# Reading a nanobody interface with a probable inosine/xanthosine triphosphatase

The target is a probable inosine/xanthosine triphosphatase from Chloroflexota: MEILTVAVGTLNPVKIAATREVIHFYWPRARVEGVDVPSGVSPQPWGVEEMLRGARHRAERARALLDADLGVGMEGGVEDIPQAGGVFLSGWAAVVTRSGRVSFGSGGRVLLPPRLVERLRAGEELGPAMDVLSGQVNTKHTVGSVGILTRGFVKRGSQFAVALAYALAPLLHPEWYGEMDDG

The starting binder is a nanobody (VHH): EVQLQASGGGLVQAGGSLRLSCAASGSTSSIDFMAWYRQSPGKERELVAKSLDKSTYDADSVKGRFTISNDAAKNTVDLQMNSLKPEDTAVYYCNAISFEDTWSRTYEKKVWGQGTQVTVSS

Computed backbone of the complex, before any changes:
Amino acid sequence: MEILTVAVGTLNPVKIAATREVIHFYWPRARVEGVDVPSGVSPQPWGVEEMLRGARHRAERARALLDADLGVGMEGGVEDIPQAGGVFLSGWAAVVTRSGRVSFGSGGRVLLPPRLVERLRAGEELGPAMDVLSGQVNTKHTVGSVGILTRGFVKRGSQFAVALAYALAPLLHPEWYGEMDDG
Amino acid sequence: EVQLQASGGGLVQAGGSLRLSCAASGSTSSIDFMAWYRQSPGKERELVAKSLDKSTYDADSVKGRFTISNDAAKNTVDLQMNSLKPEDTAVYYCNAISFEDTWSRTYEKKVWGQGTQVTVSS
């Protein structure tokens, strides 16, 4: 598969940089460009299905707008996993090819503090709610919630890079995965 | 279903301006983005500009001269064409694109309007 152009459905510089890092590992000459497209879901997605729809929506529309070989969408959100102690923050990446193939990947999950969850249930978005809880100002978007919660071990860009790399796995091994029909 | 009506074509001298308009009717809530294409005699139809929400893209051949804009309240997309050249002479078509998706595949569905002739004289 030859990828020369990649459209990322965001203007967030952390997500664009993570996309460029992963894409250039596989396709060093590919051009990666961010574009502002809507997610089609709430600003604070709740549940895996909503995150997947948002990520796919961004990937699909970015690819189509720029007529790229590959579209990339990344969506963060939260999900209840009561068996694991509560509400988790997770992030998902979606990729969409020119032929319309869709694939997803996730970079992991982190348990959220109960006070943060209360604010999210009241309708606040994660970034502002984390700023209130931590007493920090989210001025650069480089740290993110996973960075704060892990005291700097996990960087936000790394989470999205892993998610994207996982989303690409079926495209990198087409003989093993075959066509991804819905079923 | 969606129907598209293009208007605003005509004859103009080189260096002049025209404004094309494309009105959508029917099931317009399903439209994801709208675009303008053109087709010159003996050539294939080519993209001129696309609009999705607040984001736009222009072909290199018209960059800086043409501006695509939308009016969601009227379900219209317009193409403002400035500094027209004889090479811009073509039939201009608008189209609307919607997506039909599954978890493993996306599908683009395109609807085309009737063309409107633009002729730029020397």

The site centres on a helical stretch of the target, where charged R56, E60, R61 and R63 lead into nonpolar A64, L65 and L66. Nearby lie a loop containing D36 and V37, a strand from G100 to V102, and an acidic tail. The binder's CDR1 meets the helix, CDR2 spans the helix and loop, and CDR3 reaches the helix, strand and tail.

Numbering is sequential along each chain and follows no antibody scheme. Every structure and effect on binding here is computed by a predictive model, not measured.

## Design 1: L52F and S55D

What happens when the starting binder's CDR2 receives an aromatic ring and an acid?

Result: The predicted effect is strongly negative. Originally, binder L52 rests against target V37 and R61, while binder S55 hydrogen-bonds to the backbone of target D36. The variant cannot be placed reliably. Crowding by phenylalanine or repulsion between aspartates could be responsible, but the replacements cannot be judged separately.

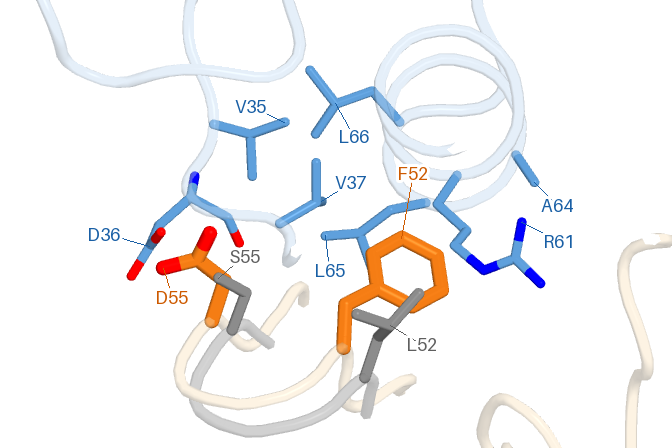
L52F and S55D are overlaid on the earlier pose near target D36, V37 and R61, with old side chains gray, new ones orange and target residues blue. Throughout, dashed lines are the polar contacts of just the one model drawn; the description keeps to bonds found in a majority of the models.

## Design 2: L52I and F99Y

How does the starting binder respond to a leucine isomer in CDR2 and an added hydroxyl in CDR3?

Result: This pair has a large negative predicted effect. Binder F99 originally lies across target E60, R61 and A64, sharing R61 with binder L52. No dependable arrangement emerges for the variant, so contacts cannot show whether the altered branching, the hydroxyl or both are responsible.

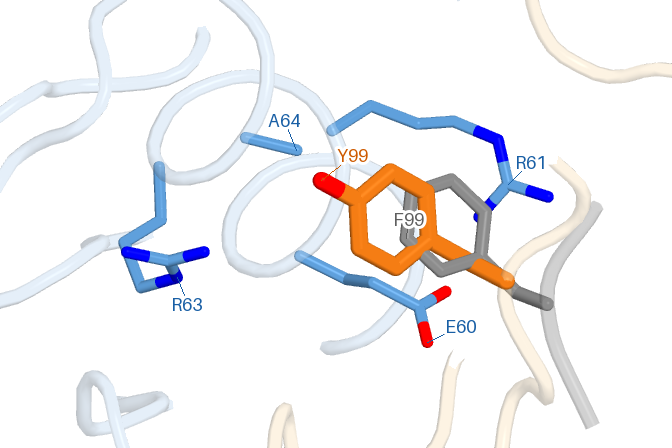
F99Y is superimposed on the earlier pose beside target E60, R61, R63 and A64.

## Design 3: S55N

What follows when CDR2's serine 55 becomes asparagine?

Result: The predicted effect is roughly neutral, and the starting binder remains the running best. Asparagine makes a hydrogen bond to the backbone of target D36, as serine does, suggesting that either small, uncharged polar residue can fill this role.

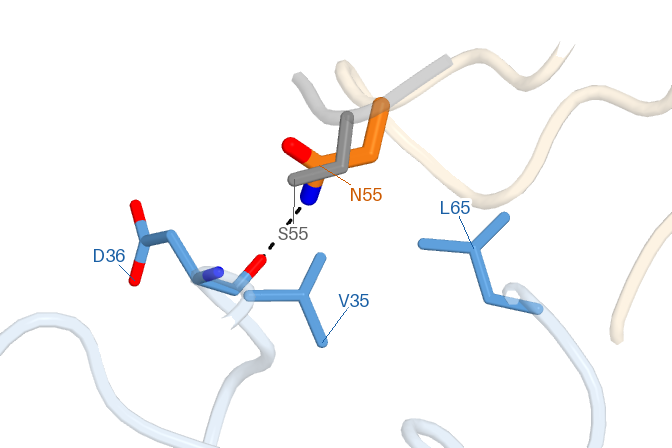
S55N is shown with target V35, D36 and L65.

## Design 4: W103P and S104Y

How does CDR3 fare with proline and tyrosine in place of neighbouring tryptophan and serine?

Result: The predicted effect is positive, and both replacements enter the running best. Binder W103 lies against target E49, L52, R53, R56 and F104, whereas proline only grazes R56. Binder Y104 keeps serine's backbone hydrogen bond with target V102 and adds contact with M180 and D181 in the target's tail.

Nearby, the backbone of binder R105 gains a hydrogen bond to target R56. Binder T106 gains hydrogen bonds to target R56 and E60, while giving up contact with V96 and V102 and one of its bonds to G100. A reshaped loop and new tail contacts may outweigh the lost tryptophan surface, though neither replacement can take the credit alone.

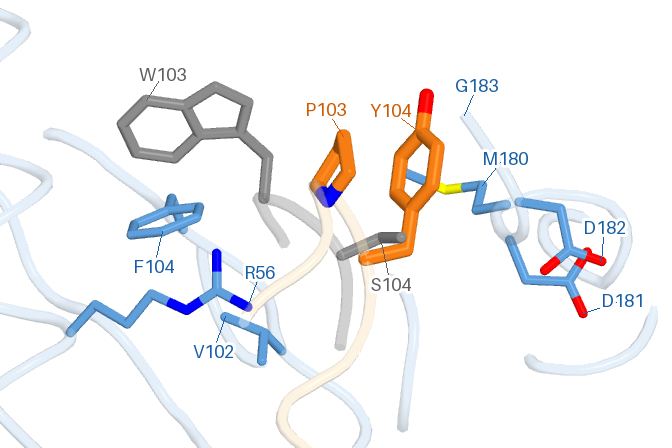
W103P and S104Y appear among target R56, V102, F104, M180 and D181.

## Design 5: R105T

What does shortening CDR3's arginine 105 to threonine do to this running best?

Result: The effect is predicted to be sharply negative. Binder R105 contacts target G100 and hydrogen-bonds to the backbone of target S99, while its own backbone bonds to target R56. The variant's placement is too uncertain to interpret, but threonine plausibly lacks the reach to stand in for arginine.

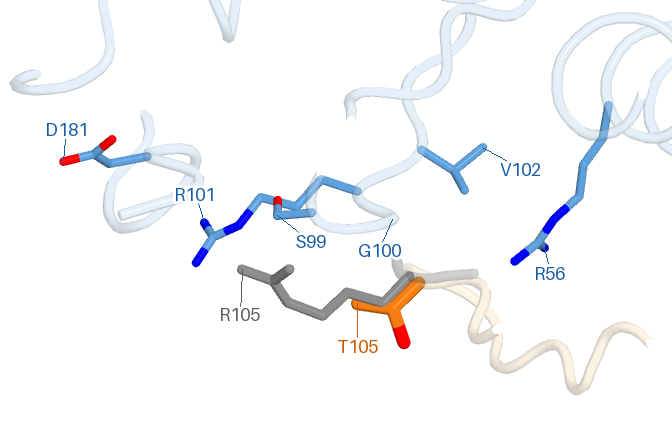
R105T is drawn near target R56, S99, G100 and R101.

## Design 6: F33R and L52D

What if hydrophobic residues in CDR1 and CDR2 both become charged?

Result: A strongly negative effect is predicted. In the running best, binder F33 covers target A64, and binder L52 sits against target V37, P38 and R61. The variant has no trustworthy docked position. Burying charges against largely nonpolar surfaces is costly, which may explain the outcome, although neither replacement is isolated.

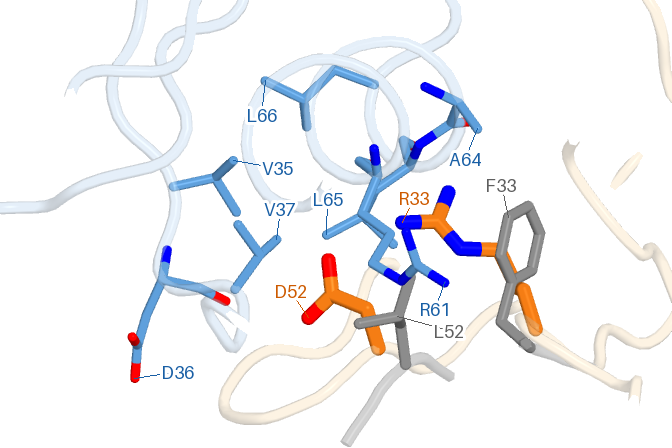
F33R and L52D are laid over the earlier pose near target V37, R61, A64 and L65.

## Design 7: F33Y

What comes of adding a hydroxyl to CDR1's phenylalanine 33?

Result: The predicted effect is positive, so F33Y joins W103P and S104Y in the running best. Tyrosine covers target A64 as phenylalanine does, and binder L52 picks up contact with target L65. No new hydrogen bond appears. A subtle packing adjustment is possible, but the contacts do not clearly explain the gain.

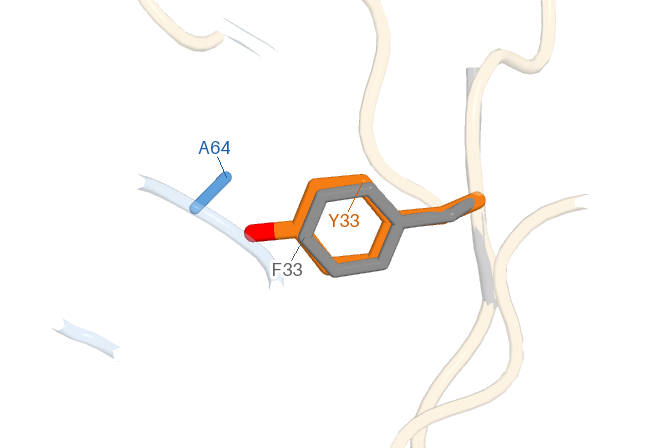
F33Y is shown beside target A64.

## Design 8: D101R

What happens when the charge at CDR3 position 101 is reversed?

Result: The reversal has a positive predicted effect and is carried into the running best. Binder D101 forms a salt bridge with target R56 but sits near the like-charged E60. Arginine instead forms a salt bridge with target E60 and lies against both E60 and R56. It also approaches the positive charges of target R56 and R61, so the new pairing and added packing apparently outweigh that repulsion.

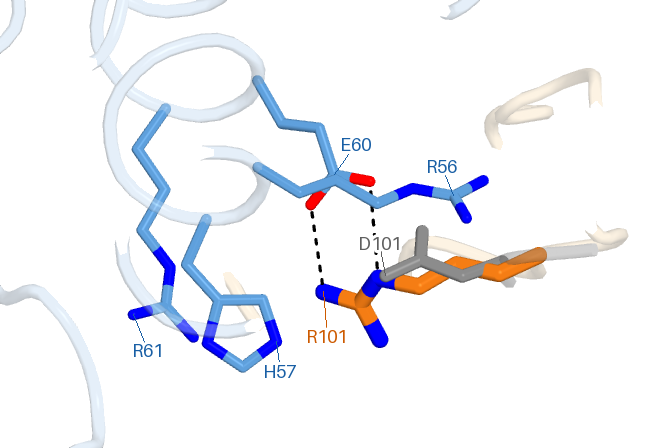
D101R appears with target R56, H57, E60 and R61.

## Design 9: L52Y

How does tyrosine compare with leucine at CDR2 position 52?

Result: Its predicted effect is strongly negative. Leucine contacts target V37, P38 and R61. Tyrosine keeps P38 and R61 and adds a hydrogen bond to R61, but loses V37, while binder D53 loses target P38. The larger ring may disturb the fit against the target's loop more than a hydrogen bond can repay.

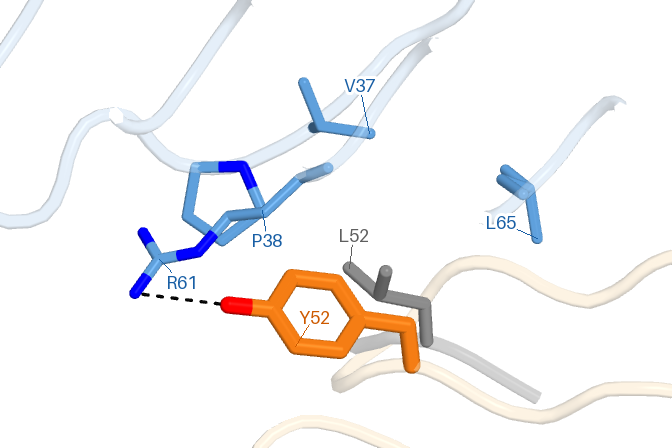
L52Y is shown among target V37, P38, R61 and L65.

## Design 10: T106Y

What does an aromatic ring do in place of CDR3's threonine 106?

Result: The prediction is a large negative effect. Binder T106 hydrogen-bonds to target R56 and E60. Tyrosine loses those bonds, although it keeps the backbone bond to target G100 and lies against E60, V96 and G100. CDR2 contacts shift too: binder K50 and Y57 lose target L65, binder S55 gains it, and binder D53 forms a salt bridge with target R61. The ring may be too bulky to fit without disturbing the wider interface.

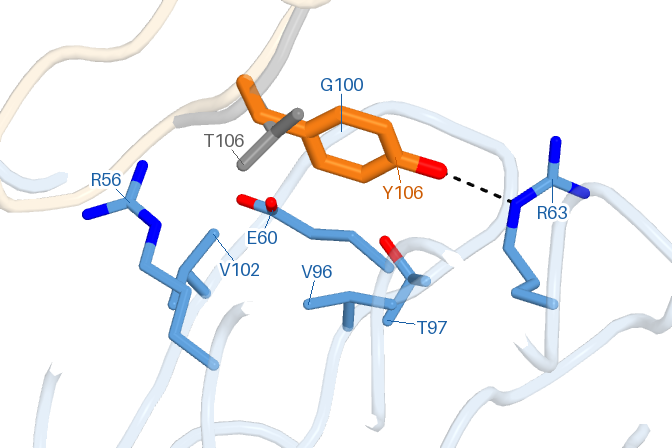
T106Y is drawn with target R56, E60, V96 and G100.

## Design 11: L52E

How does the running best respond to glutamate at CDR2 position 52?

Result: The predicted effect is steeply negative. Glutamate keeps leucine's contact with target V37, reaches L65 and forms a salt bridge with R61, but gives up packing against P38 and R61. Binder D32 adds a backbone hydrogen bond to target R61, and binder K54 meets target D36. These gains may not offset the lost hydrophobic fit and the cost of stripping water from a carboxylate.

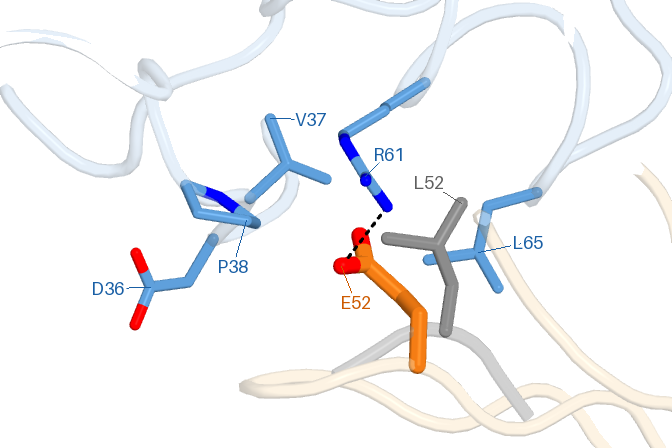
L52E appears beside target D36, V37, P38, R61 and L65.

## Design 12: R105D

What follows from turning CDR3's arginine 105 into an acid?

Result: A large negative effect is predicted. In the current running best, binder R105 bonds to the backbone of target S99, lies along target G100 and R101, and forms a salt bridge with target E179. Aspartate retains only the backbone hydrogen bond to target R56. Binder T102 and Y104 also lose contact with target D182 and D181, respectively. A short acid seems poorly suited to spanning the strand beside an acidic tail.

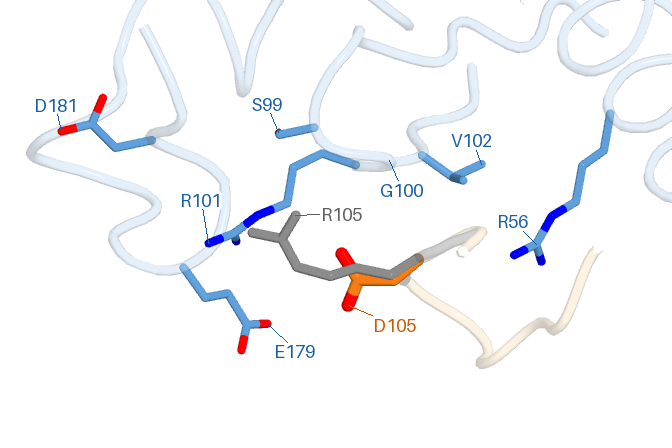
R105D is shown with target R56, S99, G100, R101 and E179.

## Design 13: S55G

What if CDR2 position 55 has no side chain?

Result: The predicted effect is negative. Glycine loses serine's hydrogen bond to the backbone of target D36 and only brushes L65. Among other shifts, binder K50 gains a salt bridge with target D67, while binder F99 loses target R61. Since asparagine keeps the D36 bond and is roughly neutral, that bond probably contributes.

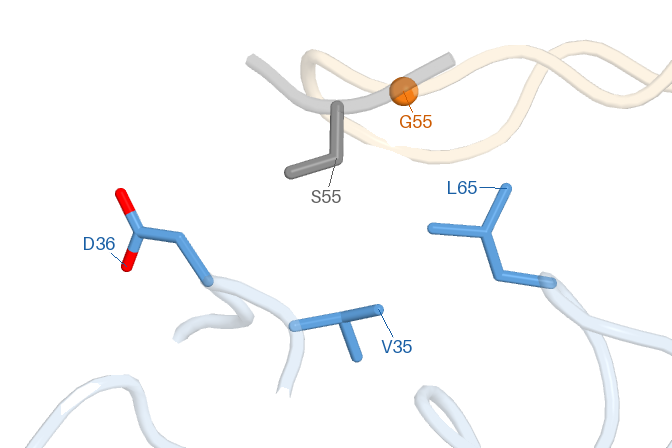
S55G is drawn near target V35, D36 and L65.

## Design 14: Y104P

How does CDR3 fare with another proline directly after P103?

Result: The effect is predicted to be strongly negative. Proline preserves the backbone hydrogen bond with target V102 but loses tyrosine's contacts with M180 and D181. The backbones of binder T102 and R105 stop bonding to target R56, and T102 leaves target D182. Both the missing ring and a more constrained backbone could contribute.

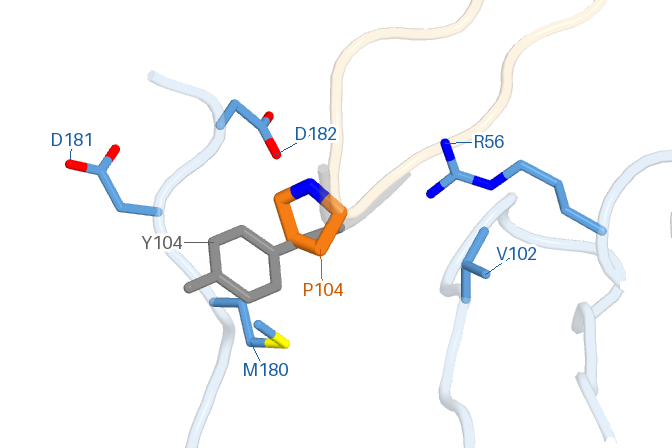
Y104P appears with target R56, V102, M180, D181 and D182.

## Design 15: T106N

What happens when asparagine replaces CDR3's threonine 106?

Result: This replacement has a large negative predicted effect. Asparagine retains threonine's hydrogen bonds to target R56, E60 and G100 and adds contact with V96 and V102, while binder R101 loses its packing against target E60. These modest changes do not readily explain the size of the drop. Together with T106Y, they suggest that threonine's compact shape matters.

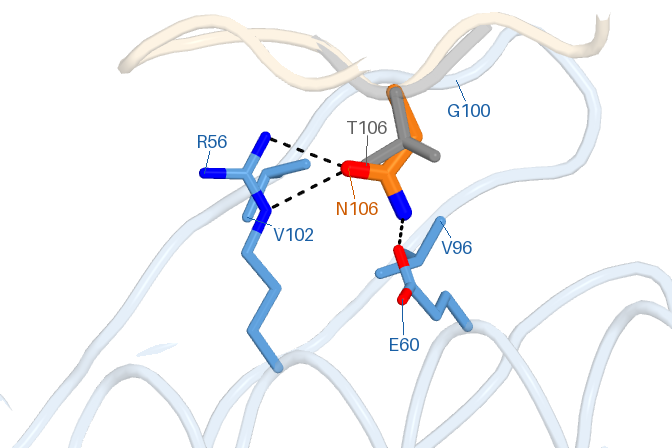
T106N is shown among target R56, E60, V96, G100 and V102.

## Design 16: D53I and R105Y

What comes of replacing charges with isoleucine in CDR2 and tyrosine in CDR3?

Result: Together, their predicted effect is sharply negative. Binder I53 touches target P38 as aspartate does. Binder Y105 keeps the backbone bond to target R56 and contacts target G100, R101, M180 and D182, but lacks arginine's S99 hydrogen bond and E179 salt bridge. Binder Y57 also loses target L65. The other replacements at 105 make R105Y a likely contributor, although D53I is not tested alone.

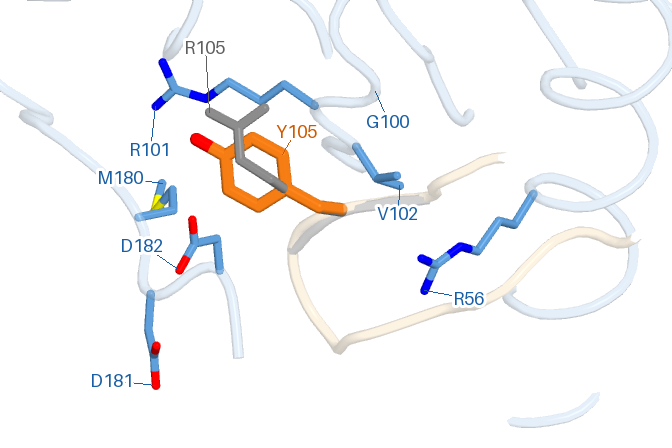
R105Y is drawn beside target R56, G100, R101, M180 and D182.

## Design 17: R105P

How does proline compare with arginine at CDR3 position 105?

Result: The predicted effect is strongly negative. Arginine's hydrogen bonds and salt bridge disappear, leaving only glancing contact with target R56, G100, R101 and V102. Binder T102 loses target D182, and binder Y104 loses target M180. Proline has neither a long charged side chain nor a backbone NH, and it may also distort the loop.

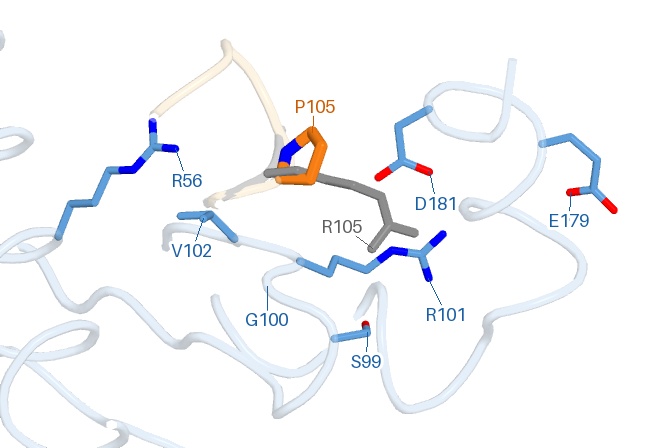
R105P appears near target R56, S99, G100, R101, V102 and E179.

## The overall best: F33Y, D101R, W103P and S104Y

Design 8 is the overall best. Relative to the start, its accumulated replacements have a strongly positive predicted effect, and its interface is modelled with confidence.

Its sequence is: EVQLQASGGGLVQAGGSLRLSCAASGSTSSIDYMAWYRQSPGKERELVAKSLDKSTYDADSVKGRFTISNDAAKNTVDLQMNSLKPEDTAVYYCNAISFERTPYRTYEKKVWGQGTQVTVSS

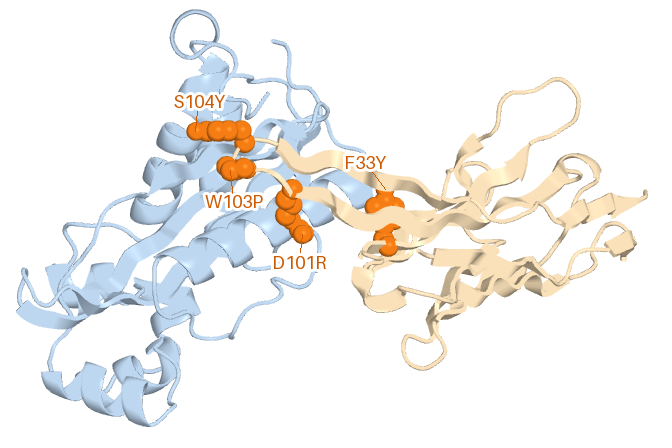
The whole complex shows the target in pale blue and the binder in pale orange, with the side chains of F33Y, D101R, W103P and S104Y as orange spheres.

## What this target wants from a binder

Along the target's charged helix, the predictions favor arginine at binder 101 to pair with target E60, and compact threonine at binder 106 to bond with target R56 and E60. Binder D32 and E108 form salt bridges with target R61 and R63, respectively, though neither is varied.

At the strand and tail, they favor binder P103 and Y104 together, with CDR3 backbone bonds to target G100 and V102. Arginine is preferred at binder 105, where it reaches target S99 and E179.

Around the nonpolar end of the helix and the neighbouring loop, they favor tyrosine at binder 33, leucine at 52, and serine or asparagine at 55 to bond with the backbone of target D36. Binder K50, Y57 and F99 supply further packing.

The predictions argue against aromatic or acidic residues at binder 52, glycine at 55, proline at 104, larger side chains at 106, and giving up arginine at 105. An added hydrogen bond or salt bridge does not ensure better predicted binding when it comes at the expense of the existing fit.